# Side-chain changes in a nanobody against a hemerythrin domain

The target is a hemerythrin HHE cation binding domain-containing protein from Rhodanobacteraceae.

Target sequence: MSETIFEALRESHATQRSLVRKLQRSEPGPHRVELFTALRIELAAHEAAEERYLYVPMLMDDRGLHSSRDALADHHKMDDLIEEMQTRNHAGRSWTANLAKLSEELHDHLREEEKIFFQLAGKILTAPQKTGLAKKYRKDFAAHEKRLRAE

Starting nanobody, numbered sequentially rather than by an antibody scheme: QVQLQESGGGTVQPGGSLKLSCSAAPERYSRLYTMGWFRQAPGQEREFVAGIGLIAGTTYYADSVKGRFTISRDNAMNAVYLQMNSVKAEDTAVYYCAATRELLETYRPEDFDYWGQGTQVTVSS

The predicted pose of the binder on its target:
Amino acid sequence: MSETIFEALRESHATQRSLVRKLQRSEPGPHRVELFTALRIELAAHEAAEERYLYVPMLMDDRGLHSSRDALADHHKMDDLIEEMQTRNHAGRSWTANLAKLSEELHDHLREEEKIFFQLAGKILTAPQKTGLAKKYRKDFAAHEKRLRAE
Amino acid sequence: QVQLQESGGGTVQPGGSLKLSCSAAPERYSRLYTMGWFRQAPGQEREFVAGIGLIAGTTYYADSVKGRFTISRDNAMNAVYLQMNSVKAEDTAVYYCAATRELLETYRPEDFDYWGQGTQVTVSS
């Protein structure tokens, strides 16, 4: 069975939800640093590959324009939160407040994307596009993740 | 599934050094978050030796090996290593590489999903 872009993206979404949940329950220390770093890398690799192999195709169709713009804005907002949270100890009132904001933004973004954007993309993209984009997404995701883990 | 292959075991004199290697195959190494080394001497339970988080590189050691053993990783080679220095007779055991897709707070055998076949390390005069 050929994997679609939506199945590939949902796998990363599940990872993101799991990591942010564990991060919210964590205490300051090495484990929290590892969880936050894992979330940051997953989000960065996911966003780069998703923008290239889902959002760009969707921006080429008038029906996909508004949803694609909204999704890009969500990515930018989460990127800003991640950047502000890259502190030495991943702790304190400000860091914890930003984590709560990131969690809310992430869950809202993933829910809206899965309920609305994926359904729209399912109507706009052809079956060959859905499977072809999955392969490109996977390759690009893996390349970004490998690079980020090496930094 | 992930397949782990240990190498580097053998006989070493007390006070000597030995380096163990573990490679993960196939290319799904990038989906592992934690790897570690455990050991089992005859008649003993499998015990934790050293572990490493594959994302940030955080290392953990059992008290009995701190200062003598060093765990490291090479993401390009899809490998982890255990450098064993100043070895003692009590280090004699079968050493197992282990891995999981979870980031761990504690390193217990039941928390690891994938295991190698083991490699014998013998410390003798």

All structures and effects on binding here come from computational prediction, not laboratory measurement.

## 1. T58V and E105D

According to the prediction, T58V with E105D makes the binder much better at holding the target. In CDR2, valine gives up threonine's hydrogen bond to target E34 and instead packs against both that residue and target P30. The backbone hydrogen bond from binder L54 to E34 gives way to one from G57. In CDR3, the shorter D105 still rests on target H31, and the binder's L103 backbone gains a hydrogen bond to target K22. Neither substitution can be credited alone, and both enter the baseline, the best design so far.

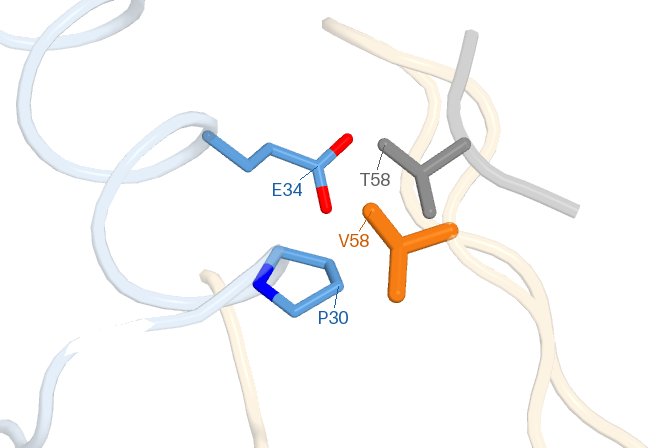
T58V beside target P30 and E34, with the old side chain gray, the new one orange and target residues blue. Dashes in these pictures mark polar contacts in a single prediction; the discussion ignores those that don't recur across predictions.

## 2. T100S

The predicted binding outcome for T100S, compared with the baseline, is a gain. This CDR3 position loses a methyl group and has no stable target contact before or after, while binder Y33 stops packing on target L19. The contacts do not explain the improvement. S100 joins the baseline.

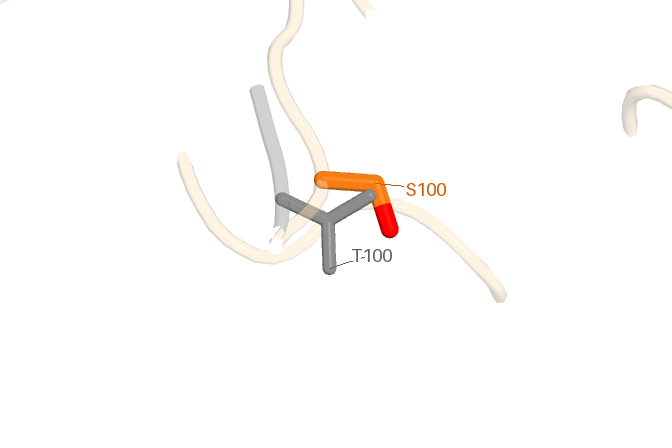
T100S, with no target residue near enough to draw.

## 3. G53L and Y60A

With G53L and Y60A, the binder may well bind far less avidly, the model suggests. In CDR2, leucine packs on target E34, which glycine only grazes, and alanine loses tyrosine's light touch on target H31. Replacing glycine may constrain the loop, but either change could be responsible. The baseline stands.

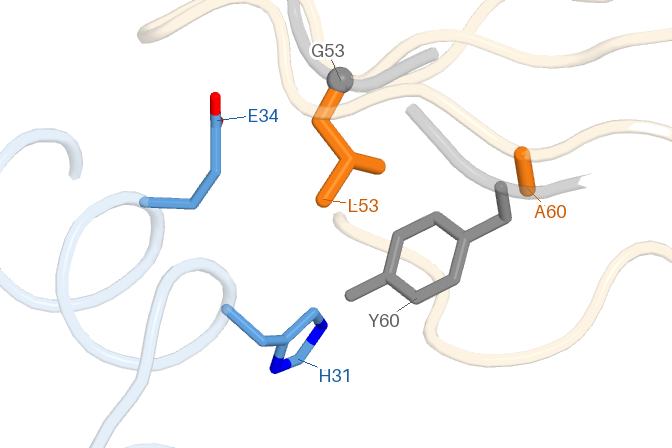
G53L and Y60A with target H31 and E34.

## 4. R28Y

Bearing the R28Y substitution, the binder is predicted to bind much less strongly. Neither side chain at this CDR1 position holds a target contact. Nearby, binder R31 gains a salt bridge to target E11 but also approaches the like-charged target R138. That repulsion, or the removal of a positive charge, might contribute. R28 stays.

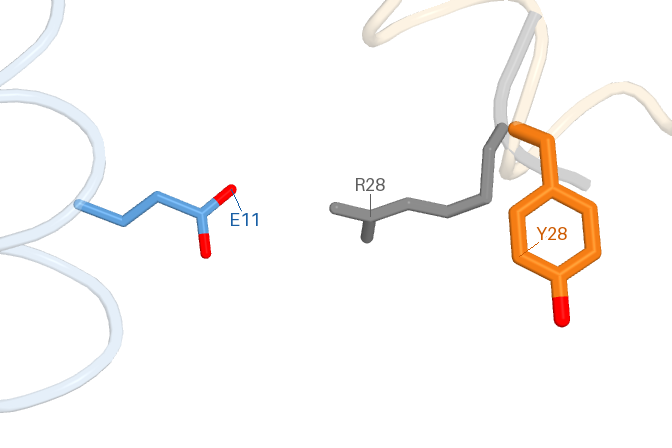
R28Y with target E11.

## 5. L103F

The prediction is that L103F makes the binder far worse at holding the target. In CDR3, leucine packs on target E34 and L35, and phenylalanine reaches target L19 and A38 as well. However, binder R31 loses its salt bridges to target E42 and E145 and its packing on F141. The ring may fit only by shifting the binder, so extra local contact need not help the whole interface. Leucine is retained.

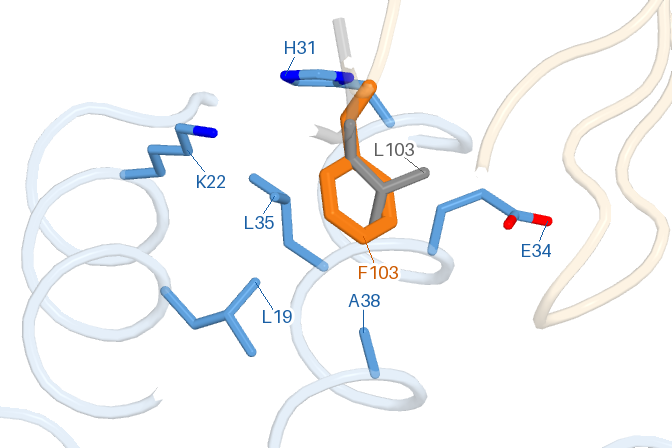
L103F among target L19, K22, H31, E34, L35 and A38.

## 6. I55H and A56H

Against the baseline, the computed outcome for I55H with A56H is a large loss. Both original CDR2 residues pack on target E34 and hydrogen-bond to it through their backbones, and I55 also lies against target T37, A38 and R149. The mutant cannot be placed reliably on the target, so its contacts are unknown. Two polar rings may suit this close-packed patch poorly, and neither is kept.

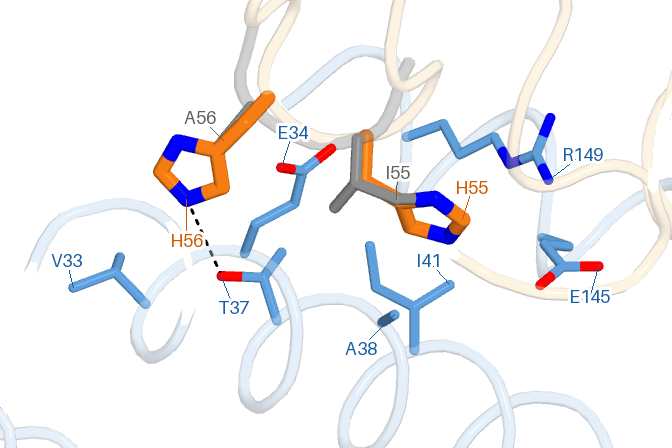
I55H and A56H with target V33, E34, T37, A38, I41, E145 and R149.

## 7. Y29H and Y60E

With Y29H and Y60E, the modelled binder may well bind less avidly. In CDR1, Y29 has no lasting contact, and histidine merely brushes target E3, E11 and R138. Glutamate at 60 loses the faint contact with target H31, and binder Y33 comes off target R149. Packing thus appears to be lost with little in return, and the baseline is unchanged.

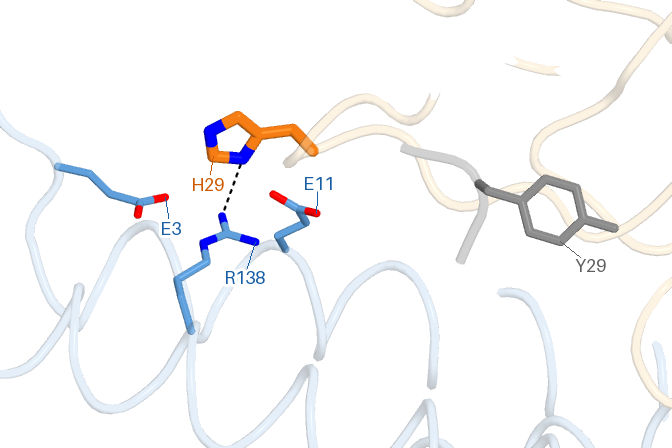
Y29H with target E3, E11 and R138, the old binder overlaid on the new pose.

## 8. A56L and T106K

Carrying A56L and T106K, the binder is expected to bind more strongly. Leucine preserves alanine's packing and backbone hydrogen bond at target E34 and extends to target V33 and T37, whose methyl groups suit a nonpolar partner. CDR3 position 106 makes no steady contact in either form. Binder L103 adds packing on target H31, while binder R31 leaves target F141. The broader packing at 56 is a plausible cause, though untested alone. This mutant becomes the baseline.

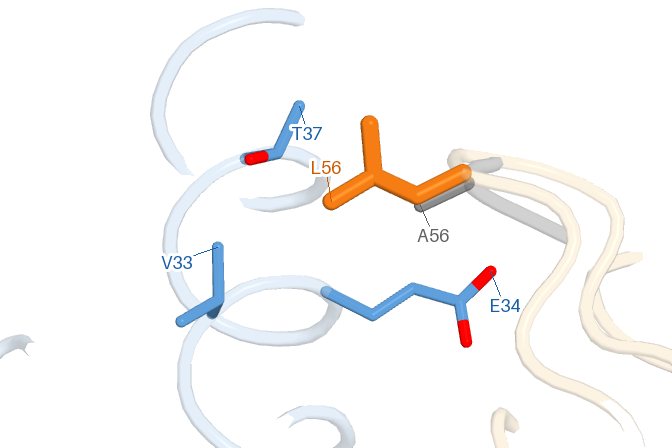
A56L against target V33, E34 and T37.

## 9. L103I and D105T

According to the model, L103I with D105T makes the binder worse at holding the target. Isoleucine still packs on target H31, E34 and L35, and threonine still meets H31. In CDR2, however, binder I55, L56 and G57 all lose their backbone hydrogen bonds to target E34. The two β-branched side chains may alter how the binder sits, at a cost that new contacts elsewhere do not repay. Both are discarded.

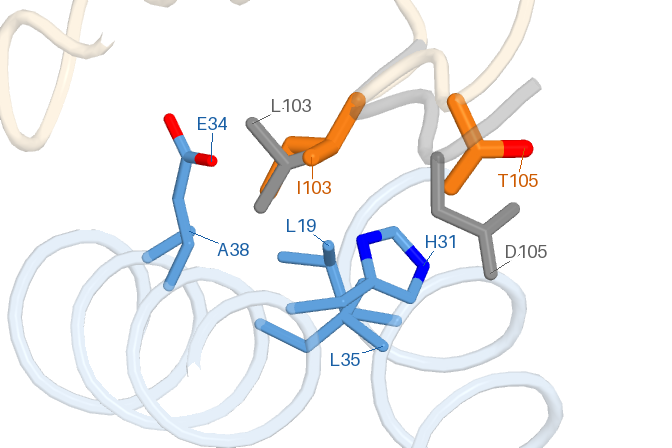
L103I and D105T with target L19, H31, E34, L35 and A38.

## 10. L54A and E102K

The predicted result of L54A with E102K, relative to the baseline, is a heavy loss. CDR2 position 54 only skims target E34 and R149 in either form. In CDR3, E102 packs on and forms a salt bridge with target K22, whereas lysine does neither. Binder L32 and I55 also lose contacts with target R149. Charge reversal opposite K22 is the likelier cause, although L54A may contribute. The baseline holds.

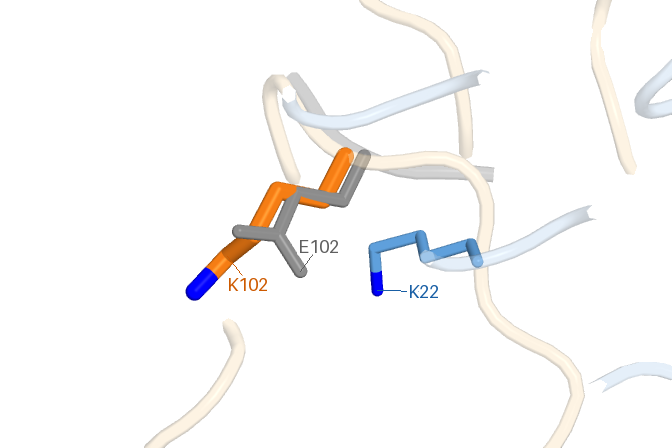
E102K with target K22.

## 11. L103E and D105N

With L103E and D105N, the binder is modelled as binding much less avidly. N105 keeps the packing on target H31. E103 packs on target L19, E34, L35 and A38, but this puts a carboxylate among nonpolar side chains and close to the negative charge of E34, probably a poor match. Binder G57 also loses its backbone hydrogen bond to E34. The mutant is set aside.

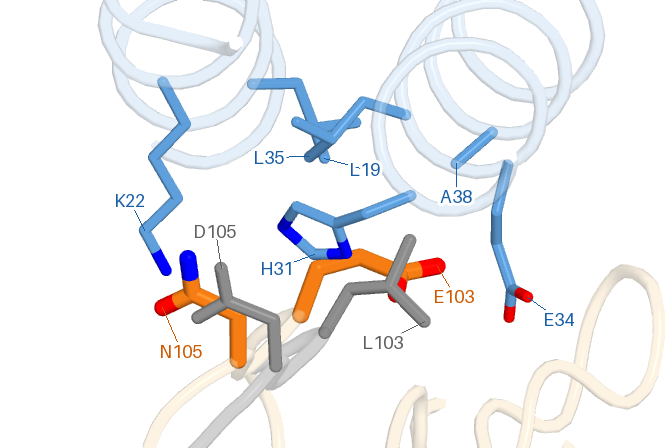
L103E and D105N with target L19, K22, H31, E34, L35 and A38.

## 12. Y107P and F112L

Bearing Y107P and F112L, the binder binds with essentially unchanged predicted strength. Neither CDR3 position engages the target steadily, before or after, which may explain why removing two aromatic rings is tolerated. Binder Y60 gains a hydrogen bond to target H31 without evident benefit. The baseline stays as it is.

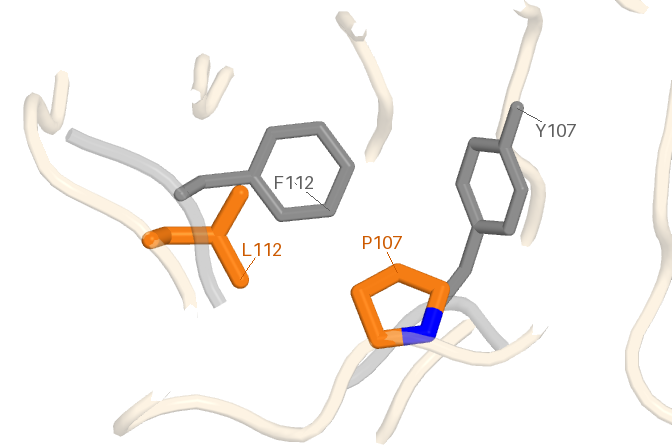
Y107P and F112L, with no target residue within drawing range.

## 13. S30G and D105M

By the prediction, S30G with D105M makes the binder no better or worse at holding the target. Glycine in CDR1 loses serine's backbone hydrogen bond to target R149. Methionine packs on target H31 as aspartate does, while binder L103 slips off it. Unless the effects cancel, neither that hydrogen bond nor the charge at 105 seems essential. Neither change is adopted.

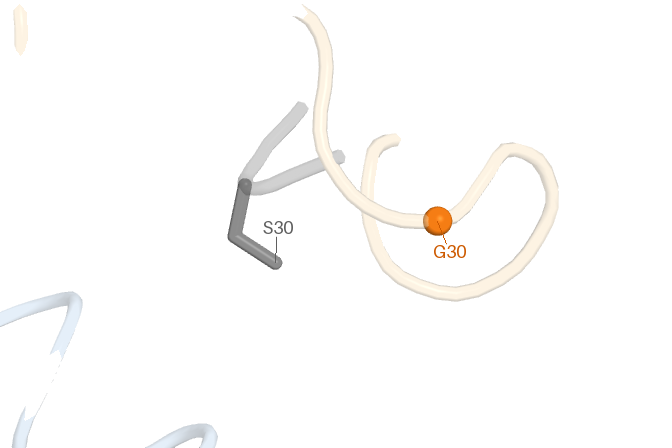
S30G, the old binder overlaid on the new pose, with no target residue close enough to show.

## 14. L56A and D105E

The modelled outcome for L56A with D105E, measured from the baseline, is a large loss. Both restore starting residues. Alanine keeps its contacts with target E34 but no longer reaches V33 or T37. Glutamate still packs on target H31, but binder L103 does not. This supports the value of leucine's reach at 56 without separating the two changes. L56 and D105 remain.

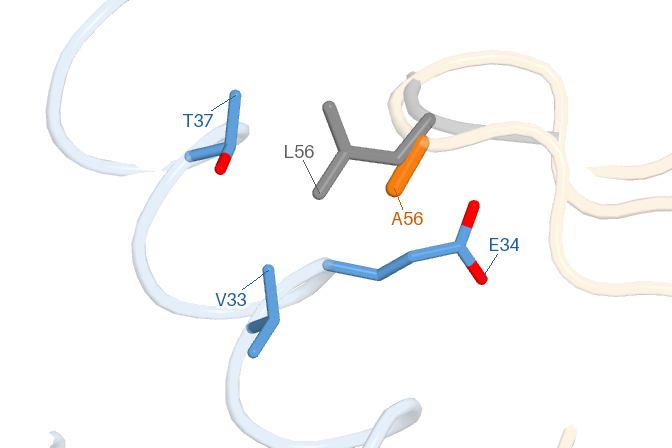
L56A beside target V33, E34 and T37.

## 15. R31V and V58Y

With R31V and V58Y, the binder may well bind much less avidly, going by the prediction. Binder R31 forms a salt bridge with target E11 here, whereas valine only grazes target E11, R138 and F141. Tyrosine at 58 still packs on target P30 and E34, but binder I55 and G57 lose their backbone hydrogen bonds to E34. Lost charge pairing and crowding in CDR2 are both plausible causes. The baseline is kept.

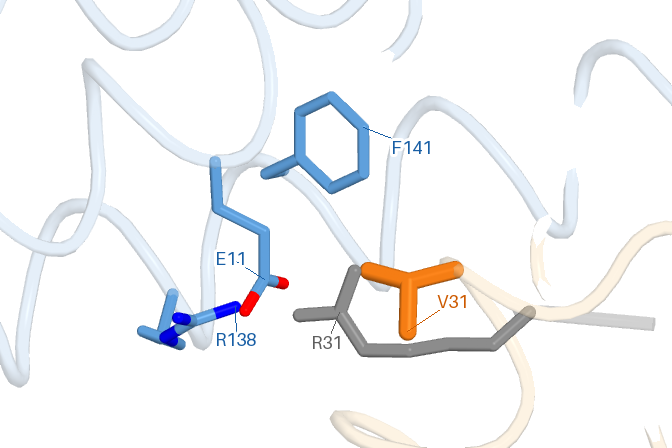
R31V with target E11, R138 and F141.

## 16. S30R

Bearing the S30R substitution, the binder is expected to bind about as strongly as the baseline. Arginine retains the backbone hydrogen bond to target R149 and adds packing on target A142. As with glycine earlier, the side chain here seems to matter little. S30 stays.

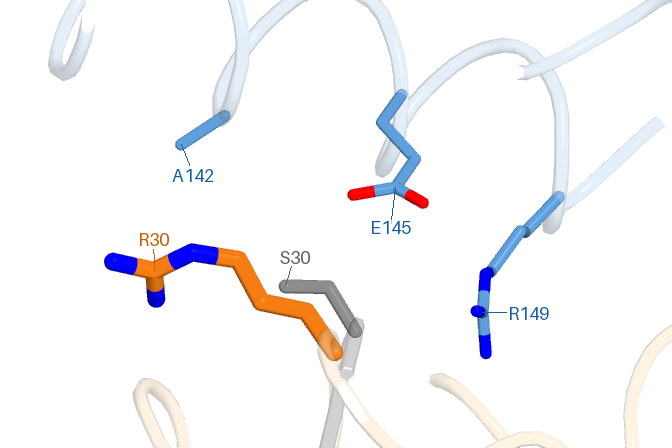
S30R with target A142, E145 and R149.

## 17. Y29G and F112L

According to the prediction, Y29G with F112L makes the binder better at holding the target. Position 29 trades a glancing contact with target R149 for one with E11, and position 112 remains without a steady contact. Binder R31 regains packing on target F141, while binder S30 and L103 lose contacts with target R149 and H31, respectively. F112L also appears in the neutral twelfth mutant, which hints, without proof, that glycine helps by letting CDR1 settle differently. Both enter the baseline.

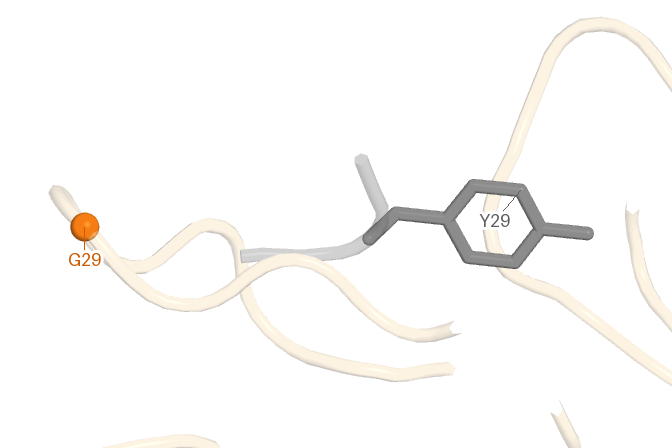
Y29G, the old binder overlaid on the new pose, with no target residue near enough to draw.

## 18. L32I and G53P

The computed outcome for L32I with G53P, against the baseline, is a steep loss. In CDR1, isoleucine loses leucine's backbone hydrogen bond to target R149. Proline packs on target E34, which glycine scarcely meets, but binder V58 stops packing there. Both replacements of G53 accompany large losses, suggesting that the loop needs glycine, though neither is tested alone. The baseline stands.

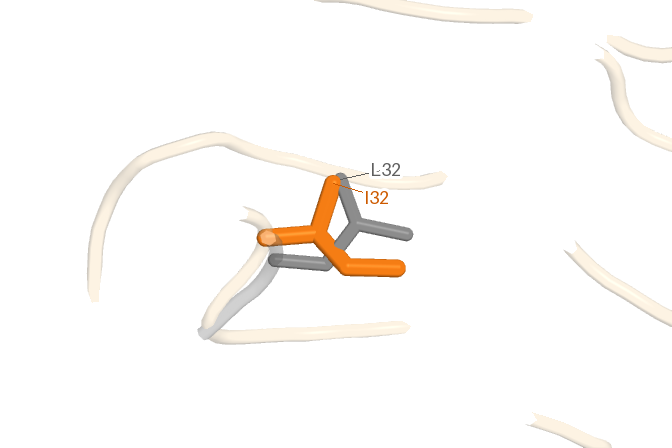
L32I, with no target residue close enough to show.

## The best design and what the target favors

The seventeenth mutant is the best overall, carrying Y29G, A56L, T58V, T100S, E105D, T106K and F112L. It is predicted to bind far better than the starting design, with a confidently modelled interface.

Final sequence: QVQLQESGGGTVQPGGSLKLSCSAAPERGSRLYTMGWFRQAPGQEREFVAGIGLILGVTYYADSVKGRFTISRDNAMNAVYLQMNSVKAEDTAVYYCAASRELLDKYRPEDLDYWGQGTQVTVSS

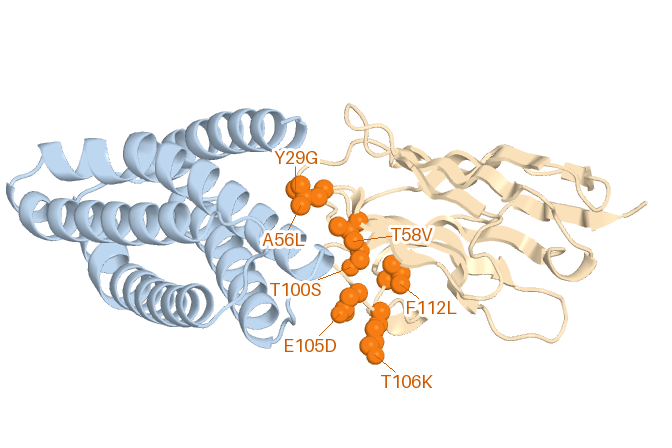
The final complex, target pale blue and binder pale orange, with side chains that differ from the start as orange spheres.

The predictions favor an interface centered on target E34. Binder positions 55 to 57 hydrogen-bond to it through their backbones, while aliphatic I55, L56 and V58 cover the helical surface from target P30 to A38. In CDR3, they favor leucine at 103 against target E34 and L35, and an acidic residue at 102 opposite target K22. Binder D105 rests on target H31, though methionine appears tolerable.

In CDR1, the favored design keeps arginine at 31, ending up paired with target E42 and E145, while binder L32 and Y33 hold target R149. Binder R28, S100 and possibly G29 matter despite little direct contact, whereas position 30 is permissive.

The predictions argue against phenylalanine at 103 and tyrosine at 28. From paired substitutions, they also caution against an acid at 103, a positive charge at 102, histidines at 55 and 56, replacing G53, and changes that disturb the backbone hydrogen bonds to target E34.